# A nanobody against a DUF4494 domain-containing protein

The nanobody covered a patch of a DUF4494 domain-containing protein made up of one face of a helix, a short loop and the strand that followed. The patch offered acidic side chains, small residues to lie against and backbone groups available for hydrogen bonding. All structures and outcomes described here were computed, and none was measured.

Target sequence: MDEKFFVAKLTFSLPDENTGKMKKVREEKLVKGYSVTDVEAKVTEKYQNFTQDWRITAVSESKIDEVFQ

Starting nanobody sequence: QVQLQESGGGLVQPGGSLRLSCAASGLTFSTYNMGWFRQAPGKEREFVAMIRAIKDTTDYADSVKGRFTISRDNGKNTVYLQMDSLKPEDTAVYYCAARPFYIGGSLTPSRFDSWGQGTQVTVSS

Residues are numbered sequentially along each chain, without an antibody numbering scheme.

In the starting model, the binder's CDR2 met the helix: R52 touched target Q48, I54 lay against A41, T44 and E45, and K55 formed a salt bridge with E45. In CDR3, F101 touched target E40, while Y102 and G104 made backbone hydrogen bonds with target I56 and W54. Binder S106 and R111 both engaged target D53. Every swap below was made in the binder.

## T57->V/Y102->V/S106->Y

This candidate ranked far worse than the starting design. Y102 had rested against target I56 and S106 had hydrogen-bonded to target D53, whereas binder T57 had only grazed target Q48. The variant could not be placed reliably. Losing a ring and a small polar side chain may both have mattered, but the swaps were not separated.

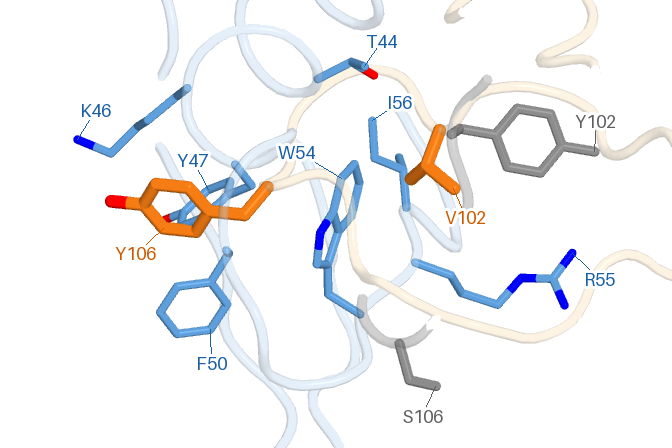
Y102->V and S106->Y overlaid on the earlier pose near target W54, R55 and I56, with old side chains gray, new ones orange and target residues blue. The close-ups each come from a single predicted structure, whose polar contacts are dashed; the text goes by what most predictions agree on, which may be fewer bonds.

## R52->Q/F101->P/S106->I

These swaps also scored far below the start. R52 had hydrogen-bonded to the backbone of target Q48, and F101 had touched target E40. No dependable pose remained. Proline restricts a loop's backbone and isoleucine lacks serine's hydroxyl, so several causes were plausible.

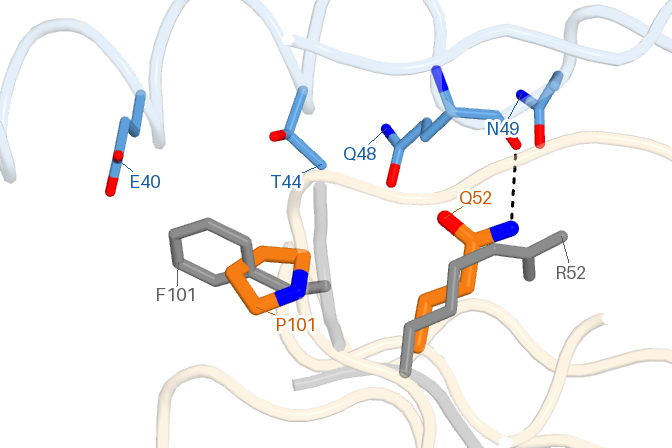
F101->P and R52->Q with target E40, T44, Q48 and N49.

## G104->S

Alone, G104->S ranked far worse. The glycine had paired its backbone with that of target W54, and with serine the binding arrangement became uncertain. Serine can make the same backbone bond, which suggested that the position needed either glycine's lack of a side chain or its freedom to bend.

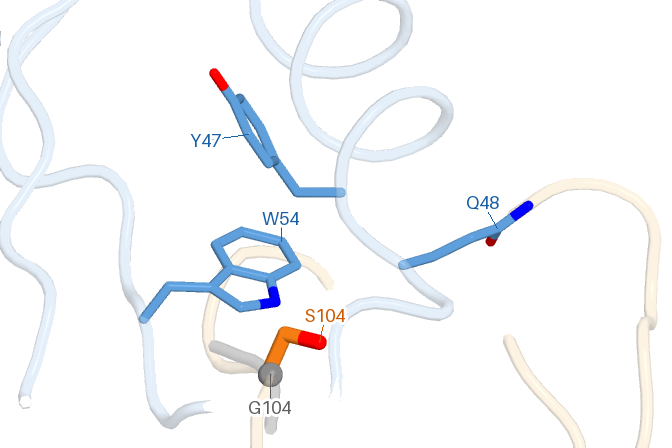
G104->S overlaid on the earlier pose beside target Y47, Q48 and W54.

## G104->Y

Tyrosine at the same position scored far below the starting design and yielded no trustworthy pose. If serine was already too much where the backbone met target W54, an aromatic ring was probably harder still to accommodate.

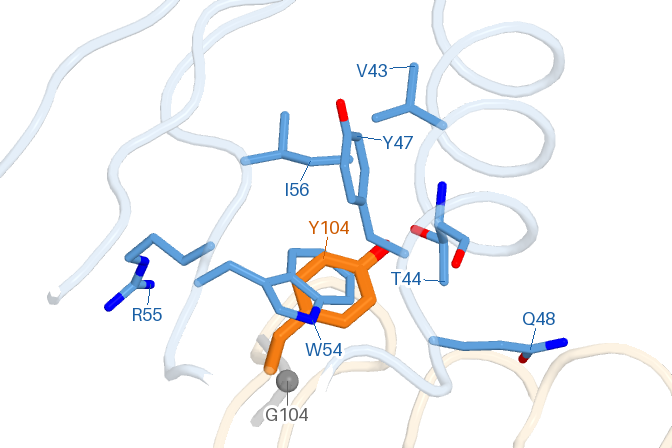
G104->Y overlaid on the earlier pose among target T44, Y47, Q48 and W54.

## Y102->N/G105->D/S106->A

The combination ranked far worse. It removed the ring next to target I56 and the hydroxyl next to target D53. It also put a negative charge at binder G105, which had skimmed target F50 through W54. Repulsion from D53 was conceivable, but without a reliable pose no swap could be singled out.

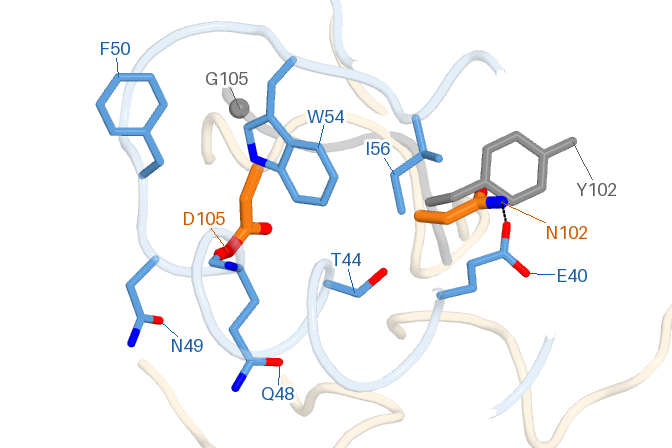
Y102->N and G105->D with target residues including Q48, F50, W54 and I56.

## R52->M/I103->V/G104->V

This candidate fell far below the start in the ranking, and its placement was unresolved. Methionine could not reproduce the side-chain hydrogen bond from R52 to target Q48, and valine shortened I103, which had leaned on target R55. Given the earlier single swaps, losing G104 might have been enough by itself.

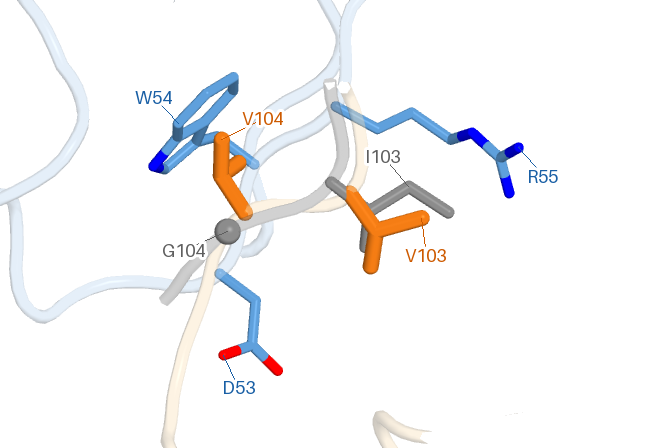
G104->V and I103->V overlaid on the earlier pose by target D53, W54 and R55.

## R52->N/Y102->I/S106->Q

The result again ranked far worse. The original residues had contacted target Q48, I56 and D53, respectively, and their replacements gave no credible complex. Asparagine and glutamine can form hydrogen bonds, but their reach differs from that of arginine and serine. Isoleucine, meanwhile, lacks tyrosine's flat face. Any of these differences could have contributed.

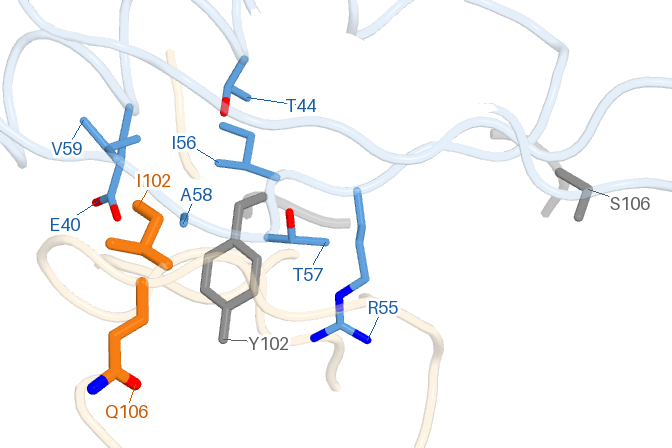
Y102->I and S106->Q overlaid on the earlier pose near target T44, R55 and I56.

## R111->I

R111->I ranked worse, though by less than the preceding candidates. Arginine had formed a salt bridge with target D53 and a hydrogen bond to the backbone of target W54. Isoleucine still touched D53 but made neither polar interaction. Nonpolar contact was apparently a poor substitute for a charged hydrogen-bond donor here.

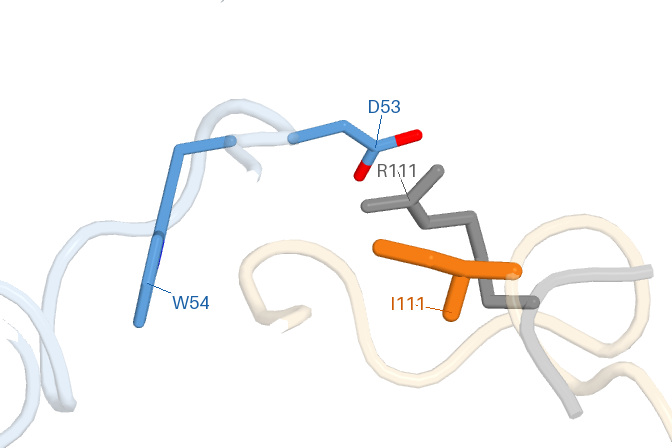
R111->I beside target D53 and W54.

## Y102->M

With methionine at 102, the design scored far below the start. Tyrosine had both lain against target I56 and hydrogen-bonded to it through the backbone, and the variant had no well-defined pose. Methionine is hydrophobic but flexible, so the result suggested that shape mattered as well as greasiness.

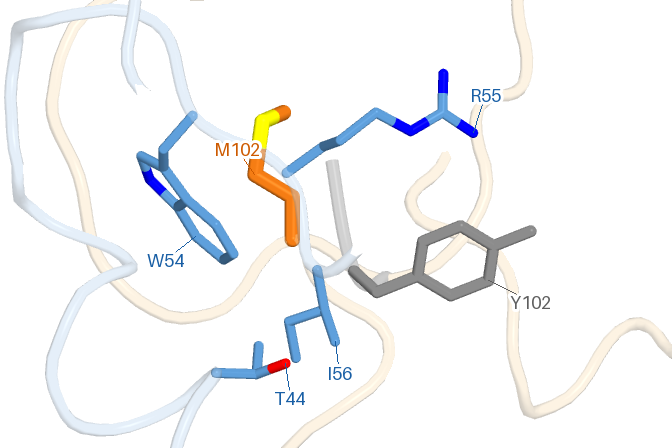
Y102->M overlaid on the earlier pose with target T44, W54, R55 and I56.

## Y102->K

Lysine ranked far worse too, leaving the complex poorly determined. Although acidic target E40 was nearby, a positive charge did not make up for the ring. A thin, charged chain was probably an unsuitable neighbor for hydrophobic target I56.

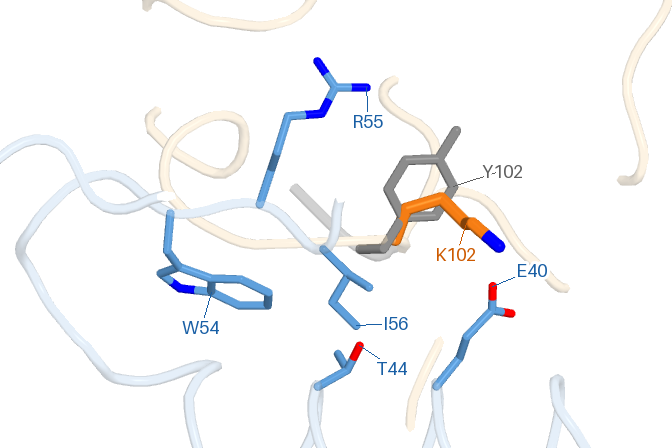
Y102->K overlaid on the earlier pose near target E40, T44 and I56.

## I103->D/G104->H/R111->Y

Together these scored far below the starting design, with no reliable pose. Aspartate might in principle have paired with target R55, which I103 had touched. However, the candidate also gave up the glycine facing target W54 and the salt bridge to target D53, so it said little about aspartate itself.

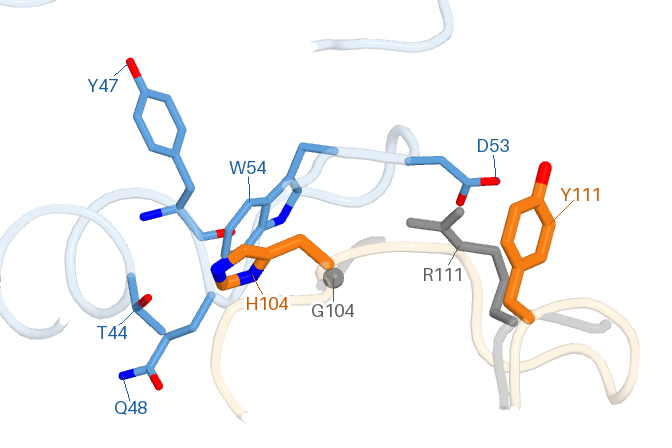
G104->H and R111->Y overlaid on the earlier pose near target Y47, Q48, D53 and W54.

## Y102->T/I103->H/G104->L

This trio ranked far worse. It replaced the whole stretch that had run along target W54, R55 and I56, and the nanobody no longer had a convincing position. Backbone pairing probably depended on side chains that let the chains approach closely, though the individual effects were unknown.

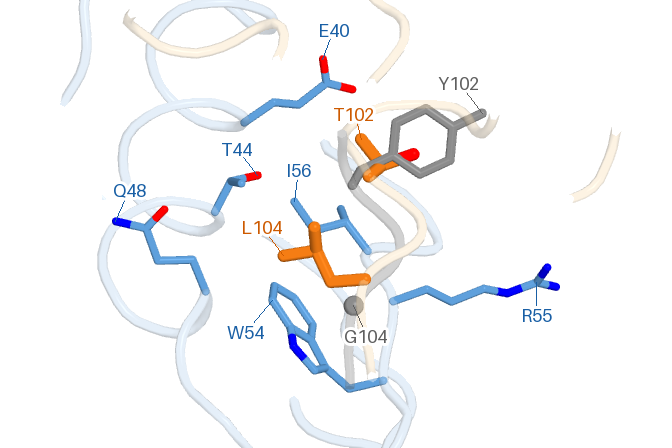
Y102->T and G104->L with target residues including T44, W54, R55 and I56.

## Y102->R

Arginine at 102 scored far below the start and gave no dependable pose. Its flat guanidinium group evidently did not stand in for a ring against target I56. As with lysine, charge and flexibility may both have been liabilities.

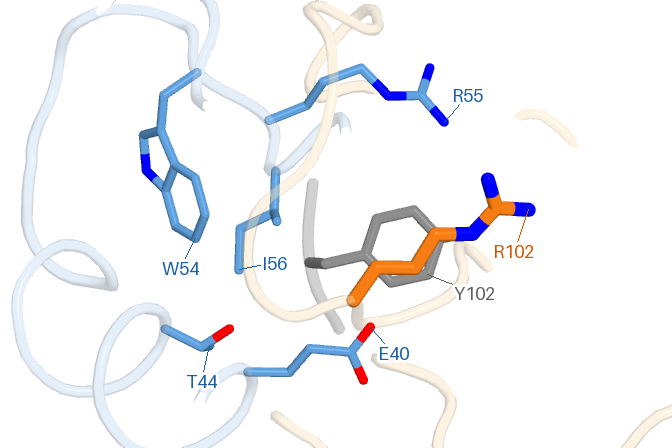
Y102->R overlaid on the earlier pose near target E40, R55 and I56.

## R52->Y/Y102->F

This pair ranked far better and became the best design so far. Y52 kept contact with target Q48 but lost arginine's hydrogen bond to its backbone. F102 preserved both the packing and the backbone bond with target I56, and binder F101 gained contact with target A41. Phenylalanine kept the ring while shedding a hydroxyl, which may have suited a partly nonpolar site. These modest changes did not fully explain so large a gain.

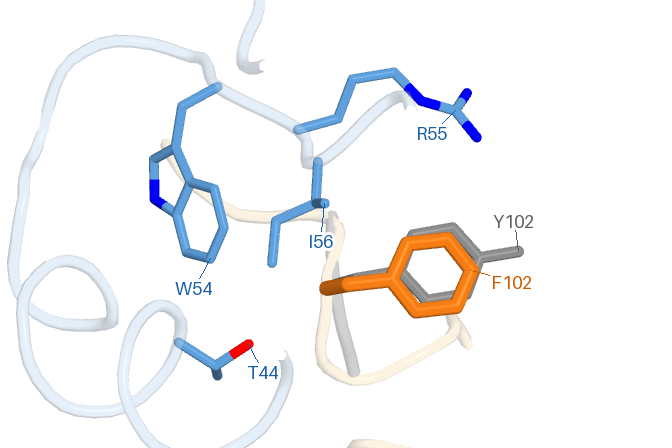
Y102->F with target T44, W54, R55 and I56.

## F102->Y

Restoring tyrosine ranked far worse than the best design so far. F102 had sat against target I56, and with the hydroxyl back, the pose became unreliable. This isolated phenylalanine's advantage when Y52 was present, perhaps because the hydroxyl was awkward to bury. Y102 had supported a pose alongside R52, however, so its effect seemed to depend on context. Y52 and F102 were retained.

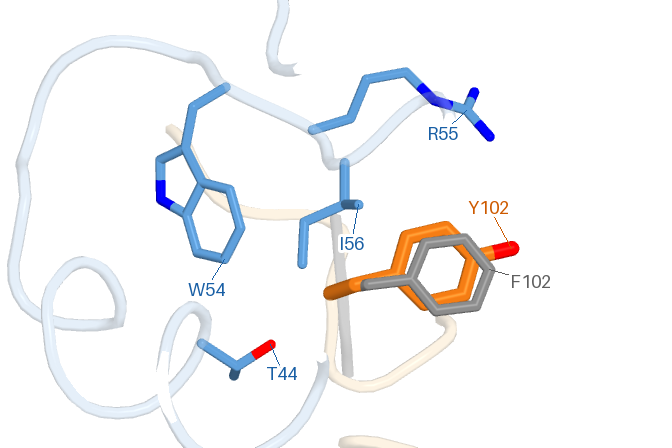
F102->Y overlaid on the earlier pose by target T44, W54, R55 and I56.

## T31->R

Added to the Y52/F102 design, T31->R scored above it and was carried forward. Threonine in CDR1 had made no consistent contact, whereas the longer, positive arginine reached target E40 and formed a salt bridge. Binder F101 lost its contact with target A41, but the new charge pair apparently outweighed that loss.

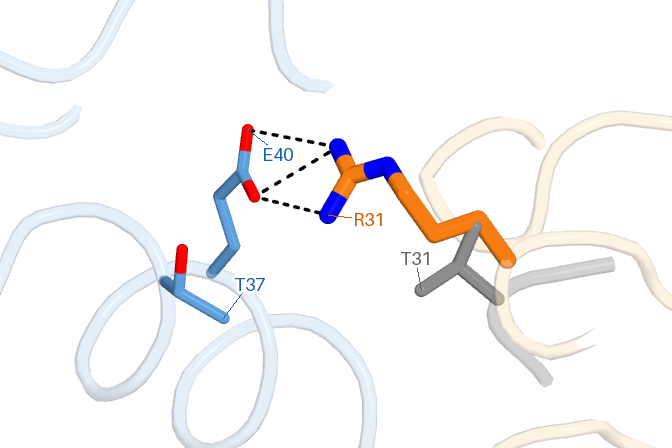
T31->R with target T37 and E40.

## G104->F

Phenylalanine at 104 scored far below the best design so far. Glycine had still been making its backbone hydrogen bond with target W54, and the variant could not be positioned with confidence. As with serine and tyrosine, the likely cause was a lack of room or of backbone flexibility. The design with R31, Y52 and F102 kept its glycine.

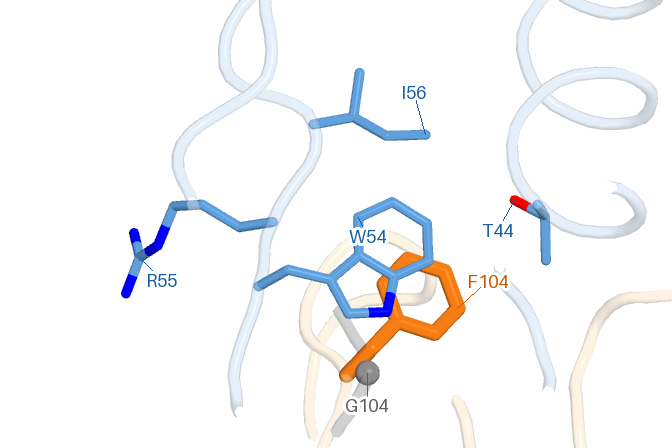
G104->F with target T44, W54, R55 and I56.

## Y52->R/F101->Y/F102->W

This candidate ranked better than the best design so far and replaced it. R52 recovered the hydrogen bond to the backbone of target Q48, although binder T57 lost a hydrogen bond to that residue. Y101 kept phenylalanine's contacts with target E40 and T44 and added a hydrogen bond to E40, as its hydroxyl allowed. The larger ring of W102 reached E40 while maintaining the packing and backbone bond with target I56. The gain belonged to the combination, since no swap was tested alone.

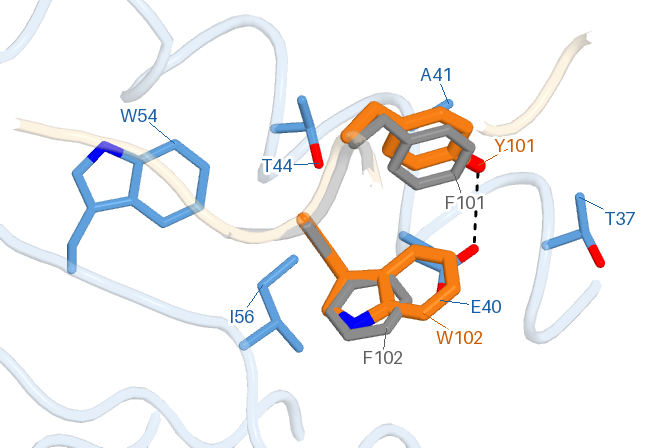
F102->W and F101->Y with target T37, E40, A41, T44, W54 and I56.

## The final design and what the target wants

That last candidate was the best overall. It ranked far better than the start, and its interface was predicted with confidence. Because position 52 had returned to arginine, the net changes were T31->R/F101->Y/Y102->W.

Final nanobody sequence: QVQLQESGGGLVQPGGSLRLSCAASGLTFSRYNMGWFRQAPGKEREFVAMIRAIKDTTDYADSVKGRFTISRDNGKNTVYLQMDSLKPEDTAVYYCAARPYWIGGSLTPSRFDSWGQGTQVTVSS

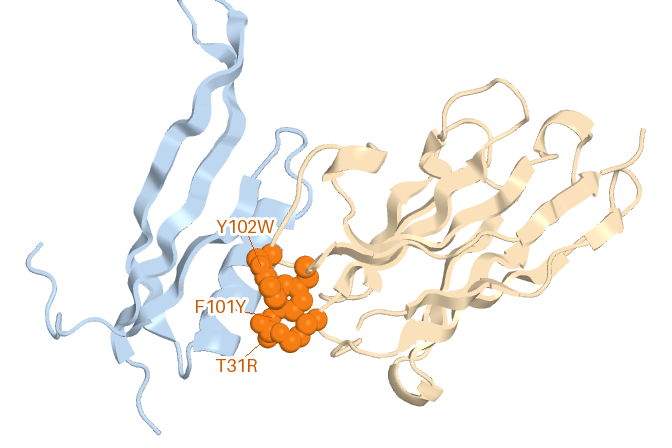
The final complex, with the target pale blue, the binder pale orange and the side chains that differ from the start as orange spheres.

The predictions favored a CDR3 whose backbone paired with target W54 and I56, with an aromatic ring at binder position 102 and glycine at 104. Phenylalanine and tryptophan at 102 both appeared in improved designs, while tyrosine depended on context. Between these positions, binder I103 lay against target R55.

Around that core, the models favored partners for the target's acidic residues. Target E40 took a salt bridge from binder R31 and a hydrogen bond from Y101, while target D53 was held by binder R111 and the small hydroxyl side chain of S106. Along the helix, binder K55 paired with target E45 and I54 supplied nonpolar packing, though neither was varied. Binder position 52 accepted arginine or tyrosine against target Q48, depending on the other swaps.

The predictions argued against any side chain at 104, a nonaromatic residue at 102 and the loss of the positive charge at 111. Every candidate that changed I103 or S106 also ranked far worse, but each carried other swaps, so the case for keeping those two was less direct.